Student: The target is a heme-binding protein from Rhizobium, and the binder is an antibody Fv with a heavy and a light chain, each numbered straight along the sequence shown.

Target sequence: MSKTSIVREAFAISLETATRLVSAAIASEERQSIPMSVVVVDAAGQLVHASRMDGATLLSYEVAQRKAWTAAMTGFDTDGVRHFIESDAGSLRSMPHLPGFSVVSGGLPIIVDKRCVGAIGVSGGPAPIDLAVAKVALESL
Starting design: VH: EVQLVESGGGLVQPGGSLRLSCAASGFTLGNLNIHWVRQAPGKGLEWVAYIRLYEKSGDYADSVKGRFTISADTSKNTAYLQMNSLRAEDTAVYYCSREALYYSPFWFLAYWGQGTLVTVSS VL: DIQMTQSPSSLSASVGDRVTITCRASQAINNDLAWYQQKPGKAPKLLIYAASSLESGVPSRFSGSGSGTDFTLTISSLQPEDFATYYCQSDSSGITFGQGTKVEIK

Backbone model:
Amino acid sequence: MSKTSIVREAFAISLETATRLVSAAIASEERQSIPMSVVVVDAAGQLVHASRMDGATLLSYEVAQRKAWTAAMTGFDTDGVRHFIESDAGSLRSMPHLPGFSVVSGGLPIIVDKRCVGAIGVSGGPAPIDLAVAKVALESL
Amino acid sequence: EVQLVESGGGLVQPGGSLRLSCAASGFTLGNLNIHWVRQAPGKGLEWVAYIRLYEKSGDYADSVKGRFTISADTSKNTAYLQMNSLRAEDTAVYYCSREALYYSPFWFLAYWGQGTLVTVSS
Amino acid sequence: DIQMTQSPSSLSASVGDRVTITCRASQAINNDLAWYQQKPGKAPKLLIYAASSLESGVPSRFSGSGSGTDFTLTISSLQPEDFATYYCQSDSSGITFGQGTKVEIK
Repeated sequence: MSKTSIVREAFAISLETATRLVSAAIASEERQSIPMSVVVVDAAGQLVHASRMDGATLLSYEVAQRKAWTAAMTGFDTDGVRHFIESDAGSLRSMPHLPGFSVVSGGLPIIVDKRCVGAIGVSGGPAPIDLAVAKVALESL
Repeated sequence: EVQLVESGGGLVQPGGSLRLSCAASGFTLGNLNIHWVRQAPGKGLEWVAYIRLYEKSGDYADSVKGRFTISADTSKNTAYLQMNSLRAEDTAVYYCSREALYYSPFWFLAYWGQGTLVTVSS
Repeated sequence: DIQMTQSPSSLSASVGDRVTITCRASQAINNDLAWYQQKPGKAPKLLIYAASSLESGVPSRFSGSGSGTDFTLTISSLQPEDFATYYCQSDSSGITFGQGTKVEIK
């Protein structure tokens, strides 16, 4: 007898884990003391935890949120999404108009056992540094 | 720093048994899956098995199914590959590897141990 | 099951050469493709994931392209440390590796 016809189970990142990720990103040597915004969202792209460091621009928070949202909605890092849409003209012209979309480097999905449970977005430095910070944060798990 | 260290390889006769260990550091087993990949001398890479600690289950390549069992001891942060009924074609360097969960929904292997040699010979 | 076929099986090249290695999947795998480098006596190292995304710490002279069934690893200017065997890998029907391509010094 199946119980899945009306509902299904889903997994989402916990606040405890999201808080740990943000703290690891802020503490990381990879950040090179650049003030940044760090955003963790759940698999539905909804905010779980974030920090905007003193000295980080307000734009960095908006962009970090968009990087996280995009990684959560696609299940791919924002670099991978960018490469994908660059290969299809319709996608390239259409997808950047989605609210909250960004393919700037520094967004990573959080994948556990092939399931996206959330995503992290980092912004405030050069794109390679933002990505390095996001990656080292995830490796702290 | 993430590290994986294999041990337990050696010479064994056909039909014998051997247990490989994969000691993990820099991350906690149970959050990420561990894979075993082997490479026969002069040959390519062959995926062997993985363990899903969350579900306490494993999956195996057809060539080893029923003969190999993967397990883990989370208190020692160590995964194991129990190899029974060994055959000459099981001769290989055995690597343990951690999947790259944070890059995509696909299983790509970001971290590898140094490997341990298993030789099955009379 | 999905088979991954690499070509060539080996090649000789000089430092500075542009090197291209291909991998063909027996059926469509979209971008479910990684590339690994392996030096003798060492474990493989992940270079490219999701067909075209560069792993952290990998030099920019490495690039991946393709989708569906046909994929390419390119080294834009071969360096002495790039002489190795390269493998492609997919997980579409379980983790499956190509047979490898050995890149040798000329």

The structures and the binding discussed here all come from computer prediction; no assay has measured them. The first design pairs heavy p.Tyr102Asp, in CDR-H3, with light p.Glu55Gln, in CDR-L2. How does it fare?

Tutor: It ranks worse than the starting design, which remains the working design. Before the edits, heavy Tyr102 lies against the target's Leu138, Glu139 and Leu141, while light Glu55 only grazes the target's Lys135. Afterwards, neither new side chain is placed with confidence. Asp gives up an aromatic surface and brings a negative charge towards Glu139, which may be the trouble, but the two edits are not separated.

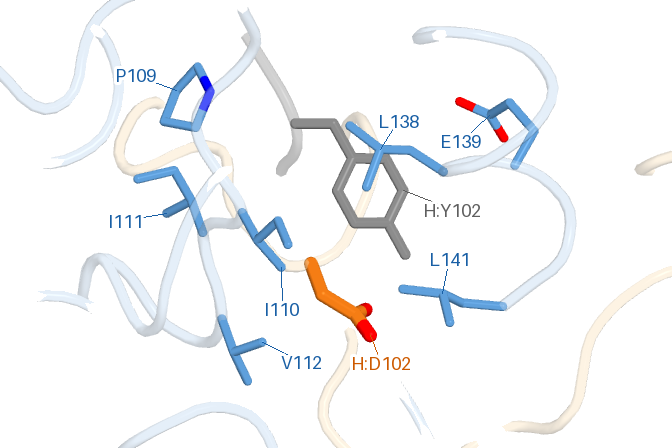
Heavy p.Tyr102Asp laid onto the earlier design's pose, with the old side chain gray, the new one orange, and the target's Pro109, Ile110, Ile111, Val112, Leu138, Glu139 and Leu141 blue. These views use one predicted model apiece and draw its polar contacts as dashes; some don't hold up in repeat predictions, and the text doesn't count them.

Student: Next come two heavy-chain edits together: p.Asn33Ala in CDR-H1 and p.Tyr111Leu in CDR-H3. What is the prediction?

Tutor: Predicted binding is weaker, so both original residues stay. Heavy Asn33 hydrogen-bonds to the target's Asp113, and heavy Tyr111 has a marginal contact with the target's Glu139. The model is unsure where either replacement sits. Alanine's side chain cannot form a hydrogen bond, a likely cost at position 33, though the share owed to Leu111 is unknown.

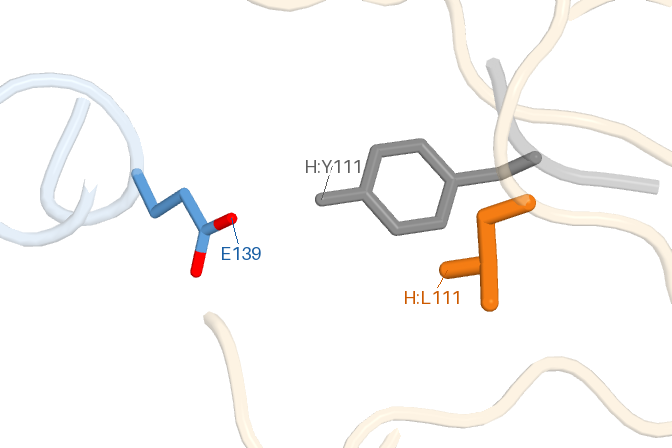
Heavy p.Tyr111Leu beside the target's Glu139.

Student: Now a single edit, heavy p.Asn31Asp in CDR-H1. Does swapping an amide for an acid matter there?

Tutor: Yes, this design outperforms the working design in silico and replaces it, so Asp31 is carried forward. Asn31 hydrogen-bonds to the backbone of the target's Leu141. Asp31 loses that bond and has only a slight contact with the target's Val112. Elsewhere, heavy Glu55 gains a salt bridge with the target's Arg115. That pairing of opposite charges may account for the gain, since Asp31 itself touches so little.

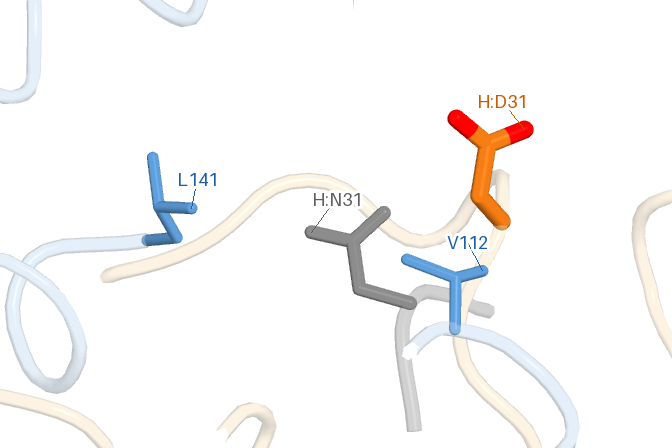
Heavy p.Asn31Asp with the target's Val112 and Leu141.

Student: With Asp31 in place, what about heavy p.Ser104Gly in CDR-H3?

Tutor: It is predicted to bind more tightly and becomes the new working design. Ser104 brushes the target's Ile111. Gly104 has equally light contacts, but they spread over the target's Gly75, Phe76, Pro109 and Ile111. A plausible reading is that the loop sits better here with no side chain in the way.

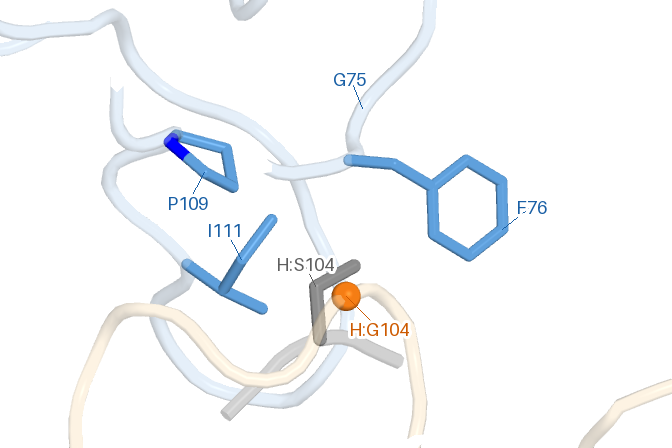
Heavy p.Ser104Gly with the target's Gly75, Phe76, Pro109 and Ile111.

Student: Back to CDR-H1, with heavy p.Asn33Tyr. Tyrosine is polar too, so could it take over from asparagine?

Tutor: The calculation strongly disfavors it: the design ranks far worse, and Asn33 stays. In the working design, Asn33 hydrogen-bonds to the target's Asp113, whereas Tyr33 has no reliable placement. Tyrosine does have a polar hydroxyl, but it is much bulkier than asparagine, and that size is probably what the site cannot take.

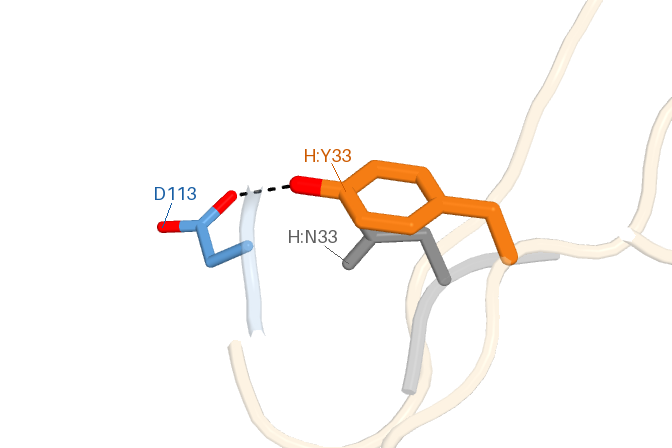
Heavy p.Asn33Tyr near the target's Asp113.

Student: The next design joins heavy p.Glu55Trp, in CDR-H2, to light p.Tyr49Leu, in the framework. What happens?

Tutor: It is predicted to bind far more weakly, and the working design is unchanged. Heavy Glu55 forms a salt bridge with the target's Arg115, despite sitting near the like-charged Asp113. Light Tyr49 hydrogen-bonds to the target's Asp77. Neither Trp55 nor Leu49 is positioned confidently. Trp cannot replace the charge, nor Leu the hydrogen bond, so either loss could hurt; the pair does not show which matters more.

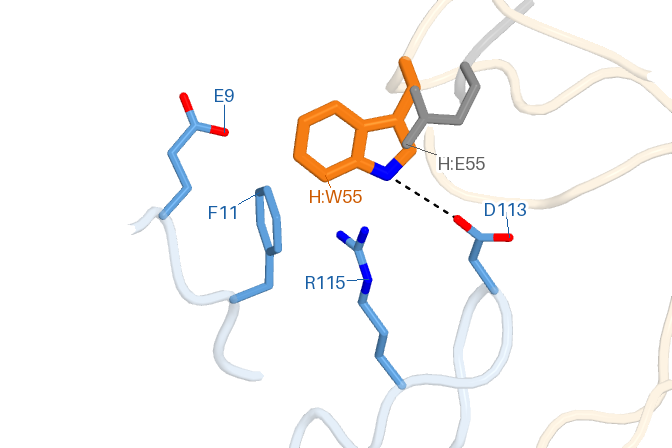
Heavy p.Glu55Trp with the target's Glu9, Phe11, Asp113 and Arg115.

Student: Heavy p.Leu101Ile, in CDR-H3, exchanges one greasy side chain for another of the same size. Is there any effect?

Tutor: Practically none: the two designs rank about level, and the working design keeps Leu101. Both residues lie against the target's Leu141 and share a backbone-to-backbone hydrogen bond with its Ile111. Ile101 also rests on the target's Ile110, while heavy Leu32 gains contact with Val112 and heavy Tyr102 with Pro109. Similar size and greasiness probably explain the tie.

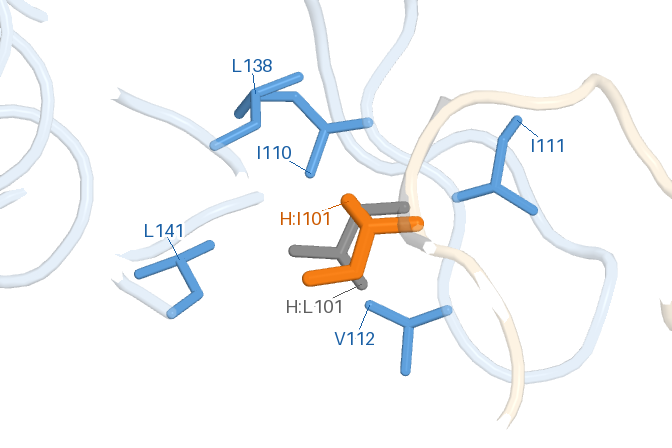
Heavy p.Leu101Ile with the target's Ile110, Ile111, Val112, Leu138 and Leu141.

Student: Then two edits arrive together: heavy p.Tyr54Arg in CDR-H2 and light p.Ser56Leu in CDR-L2. How do they do?

Tutor: This design ranks better, so Arg54 and Leu56 both join the working design. Heavy residue 54 lies against the target's Phe11 before and after the edit. Light Ser56 has little more than a glancing contact with the target's Lys135, while Leu56 covers both Ala132 and Lys135. Light Tyr49 also gains a hydrogen bond to Lys135. The added nonpolar surface of Leu56 may help, but the credit cannot be divided between the edits.

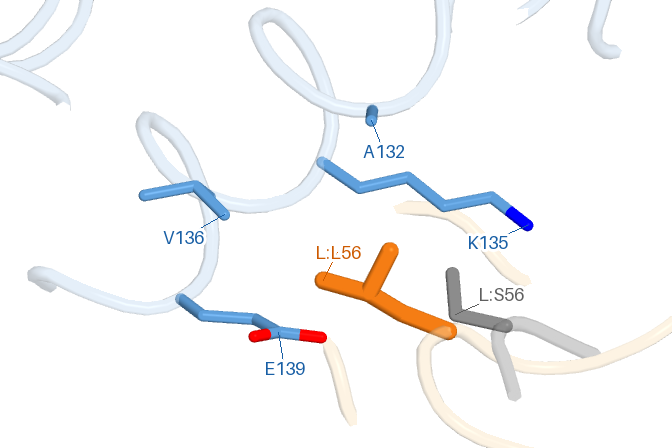
Light p.Ser56Leu with the target's Ala132, Lys135, Val136 and Glu139.

Student: Heavy position 102 returns as p.Tyr102Met, alongside light p.Glu55Asp. Methionine is at least greasy, so what does the model say?

Tutor: It ranks far worse, and Tyr102 and light Glu55 stay. Tyr102 now lies against the target's Leu108, Lys135 and Leu138 and hydrogen-bonds to Glu139. Met102 covers all four residues but loses the hydrogen bond. Light residue 55 is an acid near the acidic Glu139 either way. Light Leu56 gains contact with the target's Val136 and Glu139, while light Tyr49 loses its bond to Asp77. Methionine lacks tyrosine's ring and hydroxyl, a possible reason, although the light-chain edit may contribute.

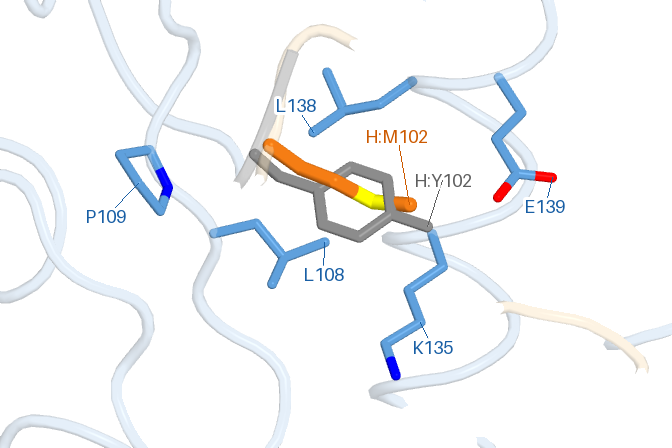
Heavy p.Tyr102Met with the target's Leu108, Pro109, Lys135, Leu138 and Glu139.

Student: Heavy position 31 is also revisited, with p.Asp31Val. Might a nonpolar residue suit the nearby Val112?

Tutor: It does touch it more, yet the design underperforms badly in silico, and Asp31 remains. Asp31 only skims the target's Val112, whereas Val31 rests firmly against it. Heavy Arg52 is also no longer close to the like-charged Arg115. Neither change looks harmful, so the contacts do not explain the result. It may be that this position needs a polar side chain.

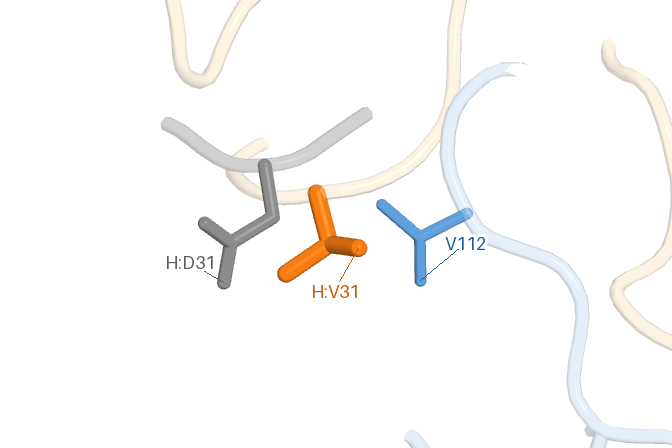
Heavy p.Asp31Val with the target's Val112.

Student: What of heavy p.Glu55Asp, in CDR-H2, combined with light p.Leu56Met, in CDR-L2? Both look conservative.

Tutor: Predicted binding is weaker all the same, so Glu55 and Leu56 are kept. Heavy Asp55 has no lasting contact with the target, and the salt bridge to Arg115 is gone. Heavy Arg54 instead pairs with the target's Asp113, heavy Arg52 moves against Asp113 and away from Arg115, and heavy Leu101 reaches Leu138. Light Met56 trades Ala132 for Val136 while staying on Lys135. Aspartate is shorter than glutamate, which may be why the bridge fails, but the edits came as a pair.

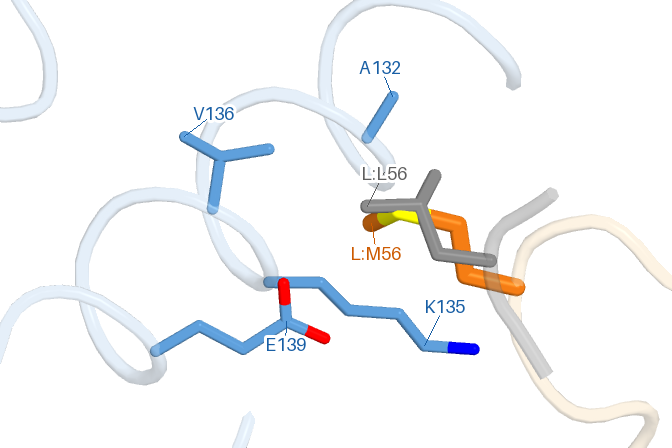
Light p.Leu56Met with the target's Ala132, Lys135, Val136 and Glu139.

Student: Heavy p.Arg98Pro sits at the start of CDR-H3. Is that position important?

Tutor: The prediction suggests so: this design ranks far worse, and Arg98 stays. Yet Arg98 has only a faint contact with the target's Leu141, and Pro98 is not placed confidently. So small a contact cannot explain so large a drop. Proline lacks arginine's charge, but whether that is the cause remains open.

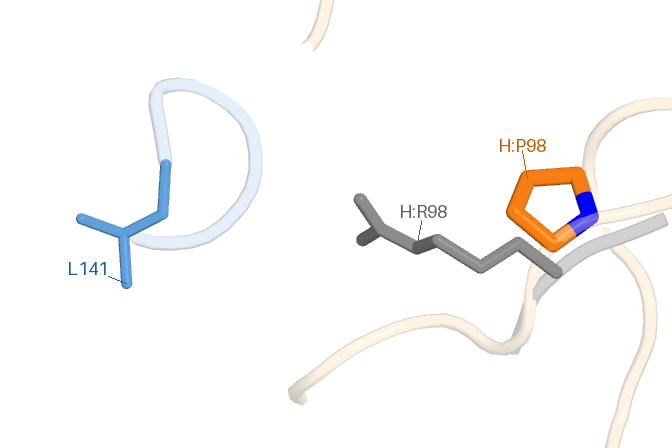
Heavy p.Arg98Pro with the target's Leu141.

Student: Heavy p.Gly104Ala adds just one methyl group to the glycine in CDR-H3. Is that tolerated?

Tutor: No, it is predicted to bind far more weakly, and Gly104 is retained. Glycine lightly touches the target's Gly75, Phe76 and Ile111. Alanine lies more fully against Gly75 and Ile111 but loses Phe76. More contact does not help here; perhaps even a methyl group is too large for this spot.

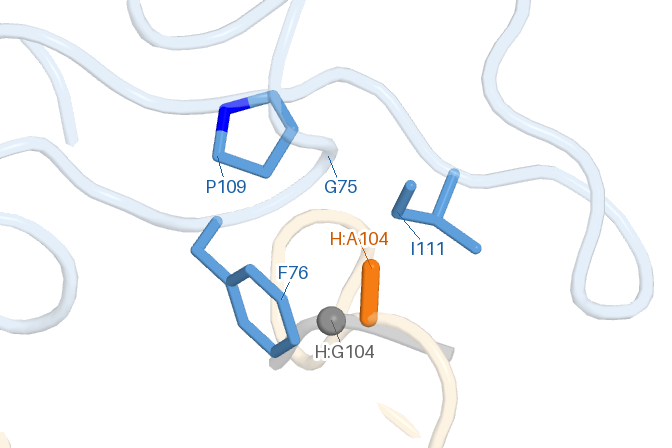
Heavy p.Gly104Ala with the target's Gly75, Phe76, Pro109 and Ile111.

Student: Another heavy-chain pair is p.Phe27Ser, in CDR-H1, with p.Arg98Lys, in CDR-H3. Lysine keeps the positive charge, so does that hold up?

Tutor: The calculation disfavors this design heavily, and the working design keeps Phe27 and Arg98. Both originals have only slight contacts with the target's Leu141. Ser27 gains a hydrogen bond to the backbone of Leu141, but Lys98 has no stable contact, and heavy Asn33 loses its hydrogen bond to Asp113. Losing that polar link may be part of the cost; which edit is responsible is unclear.

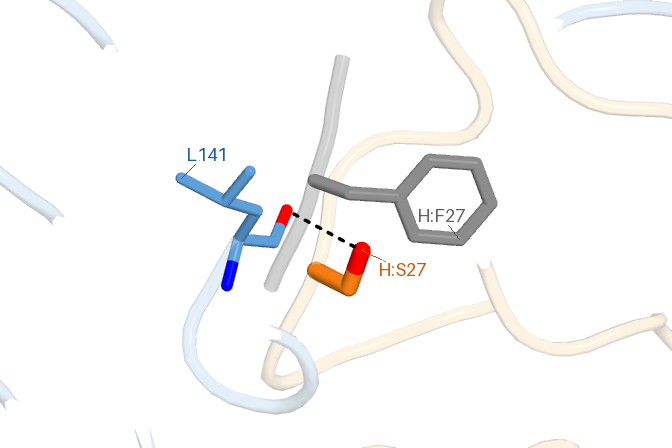
Heavy p.Phe27Ser with the target's Leu141.

Student: And heavy p.Tyr102Arg, alone this time? Arginine could pair with the target's Glu139.

Tutor: It does pair with it, but the design still ranks far worse, so Tyr102 stays. Arg102 forms the salt bridge and lies against Glu139, but gives up Leu108, Lys135 and Leu138. Light Tyr49 loses its hydrogen bonds to Asp77 and Lys135, and light Leu56 swaps Ala132 for Val136. One salt bridge probably does not repay the lost aromatic surface.

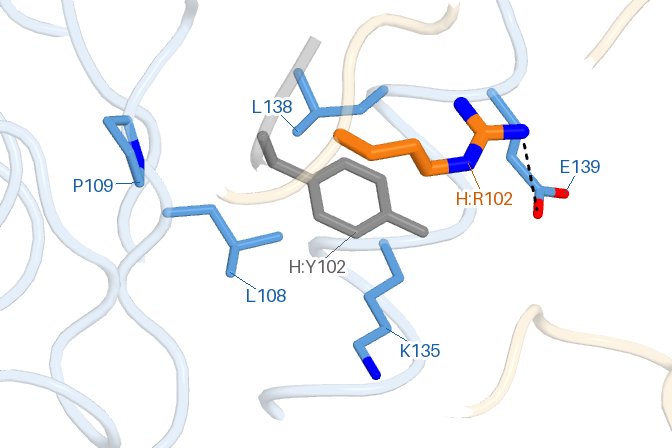
Heavy p.Tyr102Arg with the target's Leu108, Pro109, Lys135, Leu138 and Glu139.

Student: Which design comes out best overall?

Tutor: The one with heavy p.Asn31Asp, p.Tyr54Arg and p.Ser104Gly and light p.Ser56Leu. It ranks far better than the starting design, and its predicted interface is moderately confident.

Final design: VH: EVQLVESGGGLVQPGGSLRLSCAASGFTLGDLNIHWVRQAPGKGLEWVAYIRLREKSGDYADSVKGRFTISADTSKNTAYLQMNSLRAEDTAVYYCSREALYYGPFWFLAYWGQGTLVTVSS VL: DIQMTQSPSSLSASVGDRVTITCRASQAINNDLAWYQQKPGKAPKLLIYAASSLELGVPSRFSGSGSGTDFTLTISSLQPEDFATYYCQSDSSGITFGQGTKVEIK

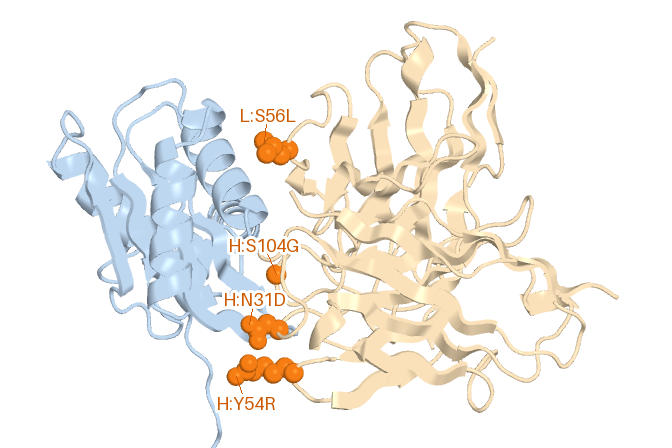
The whole final complex, with the target pale blue, the binder pale orange, and the side chains that differ from the starting design shown as orange spheres.

Student: What, then, does this target want from a binder?

Tutor: The predictions favor tyrosine at heavy 102, where its ring meets Leu108, Lys135 and Leu138 and it also hydrogen-bonds to Glu139. Asp, Met and Arg all rank below it, though the first two came with a light-chain edit. Heavy 33 favors asparagine, facing Asp113: bulky Tyr fails alone, and small Ala fails in a pair.

Heavy 55 appears to need glutamate's charge and reach for Arg115, although both alternatives were tested in pairs. Heavy 104 favors glycine, with serine and alanine each ranking lower. Heavy 31 favors aspartate over asparagine and, by a wide margin, over valine. Heavy 101 accepts Leu or Ile equally.

On the light chain, leucine at 56 looks useful against Ala132 and Lys135, and Tyr49 offers hydrogen bonds to Asp77 and Lys135, but neither position was tested alone. Heavy Arg98 is best left as it is, even though its contacts do not show why.

What the predictions advise against is bulk at heavy 33, any side chain at heavy 104, and judging an edit by added contact alone: Val31, Ala104 and Arg102 all gain some, and all rank far worse.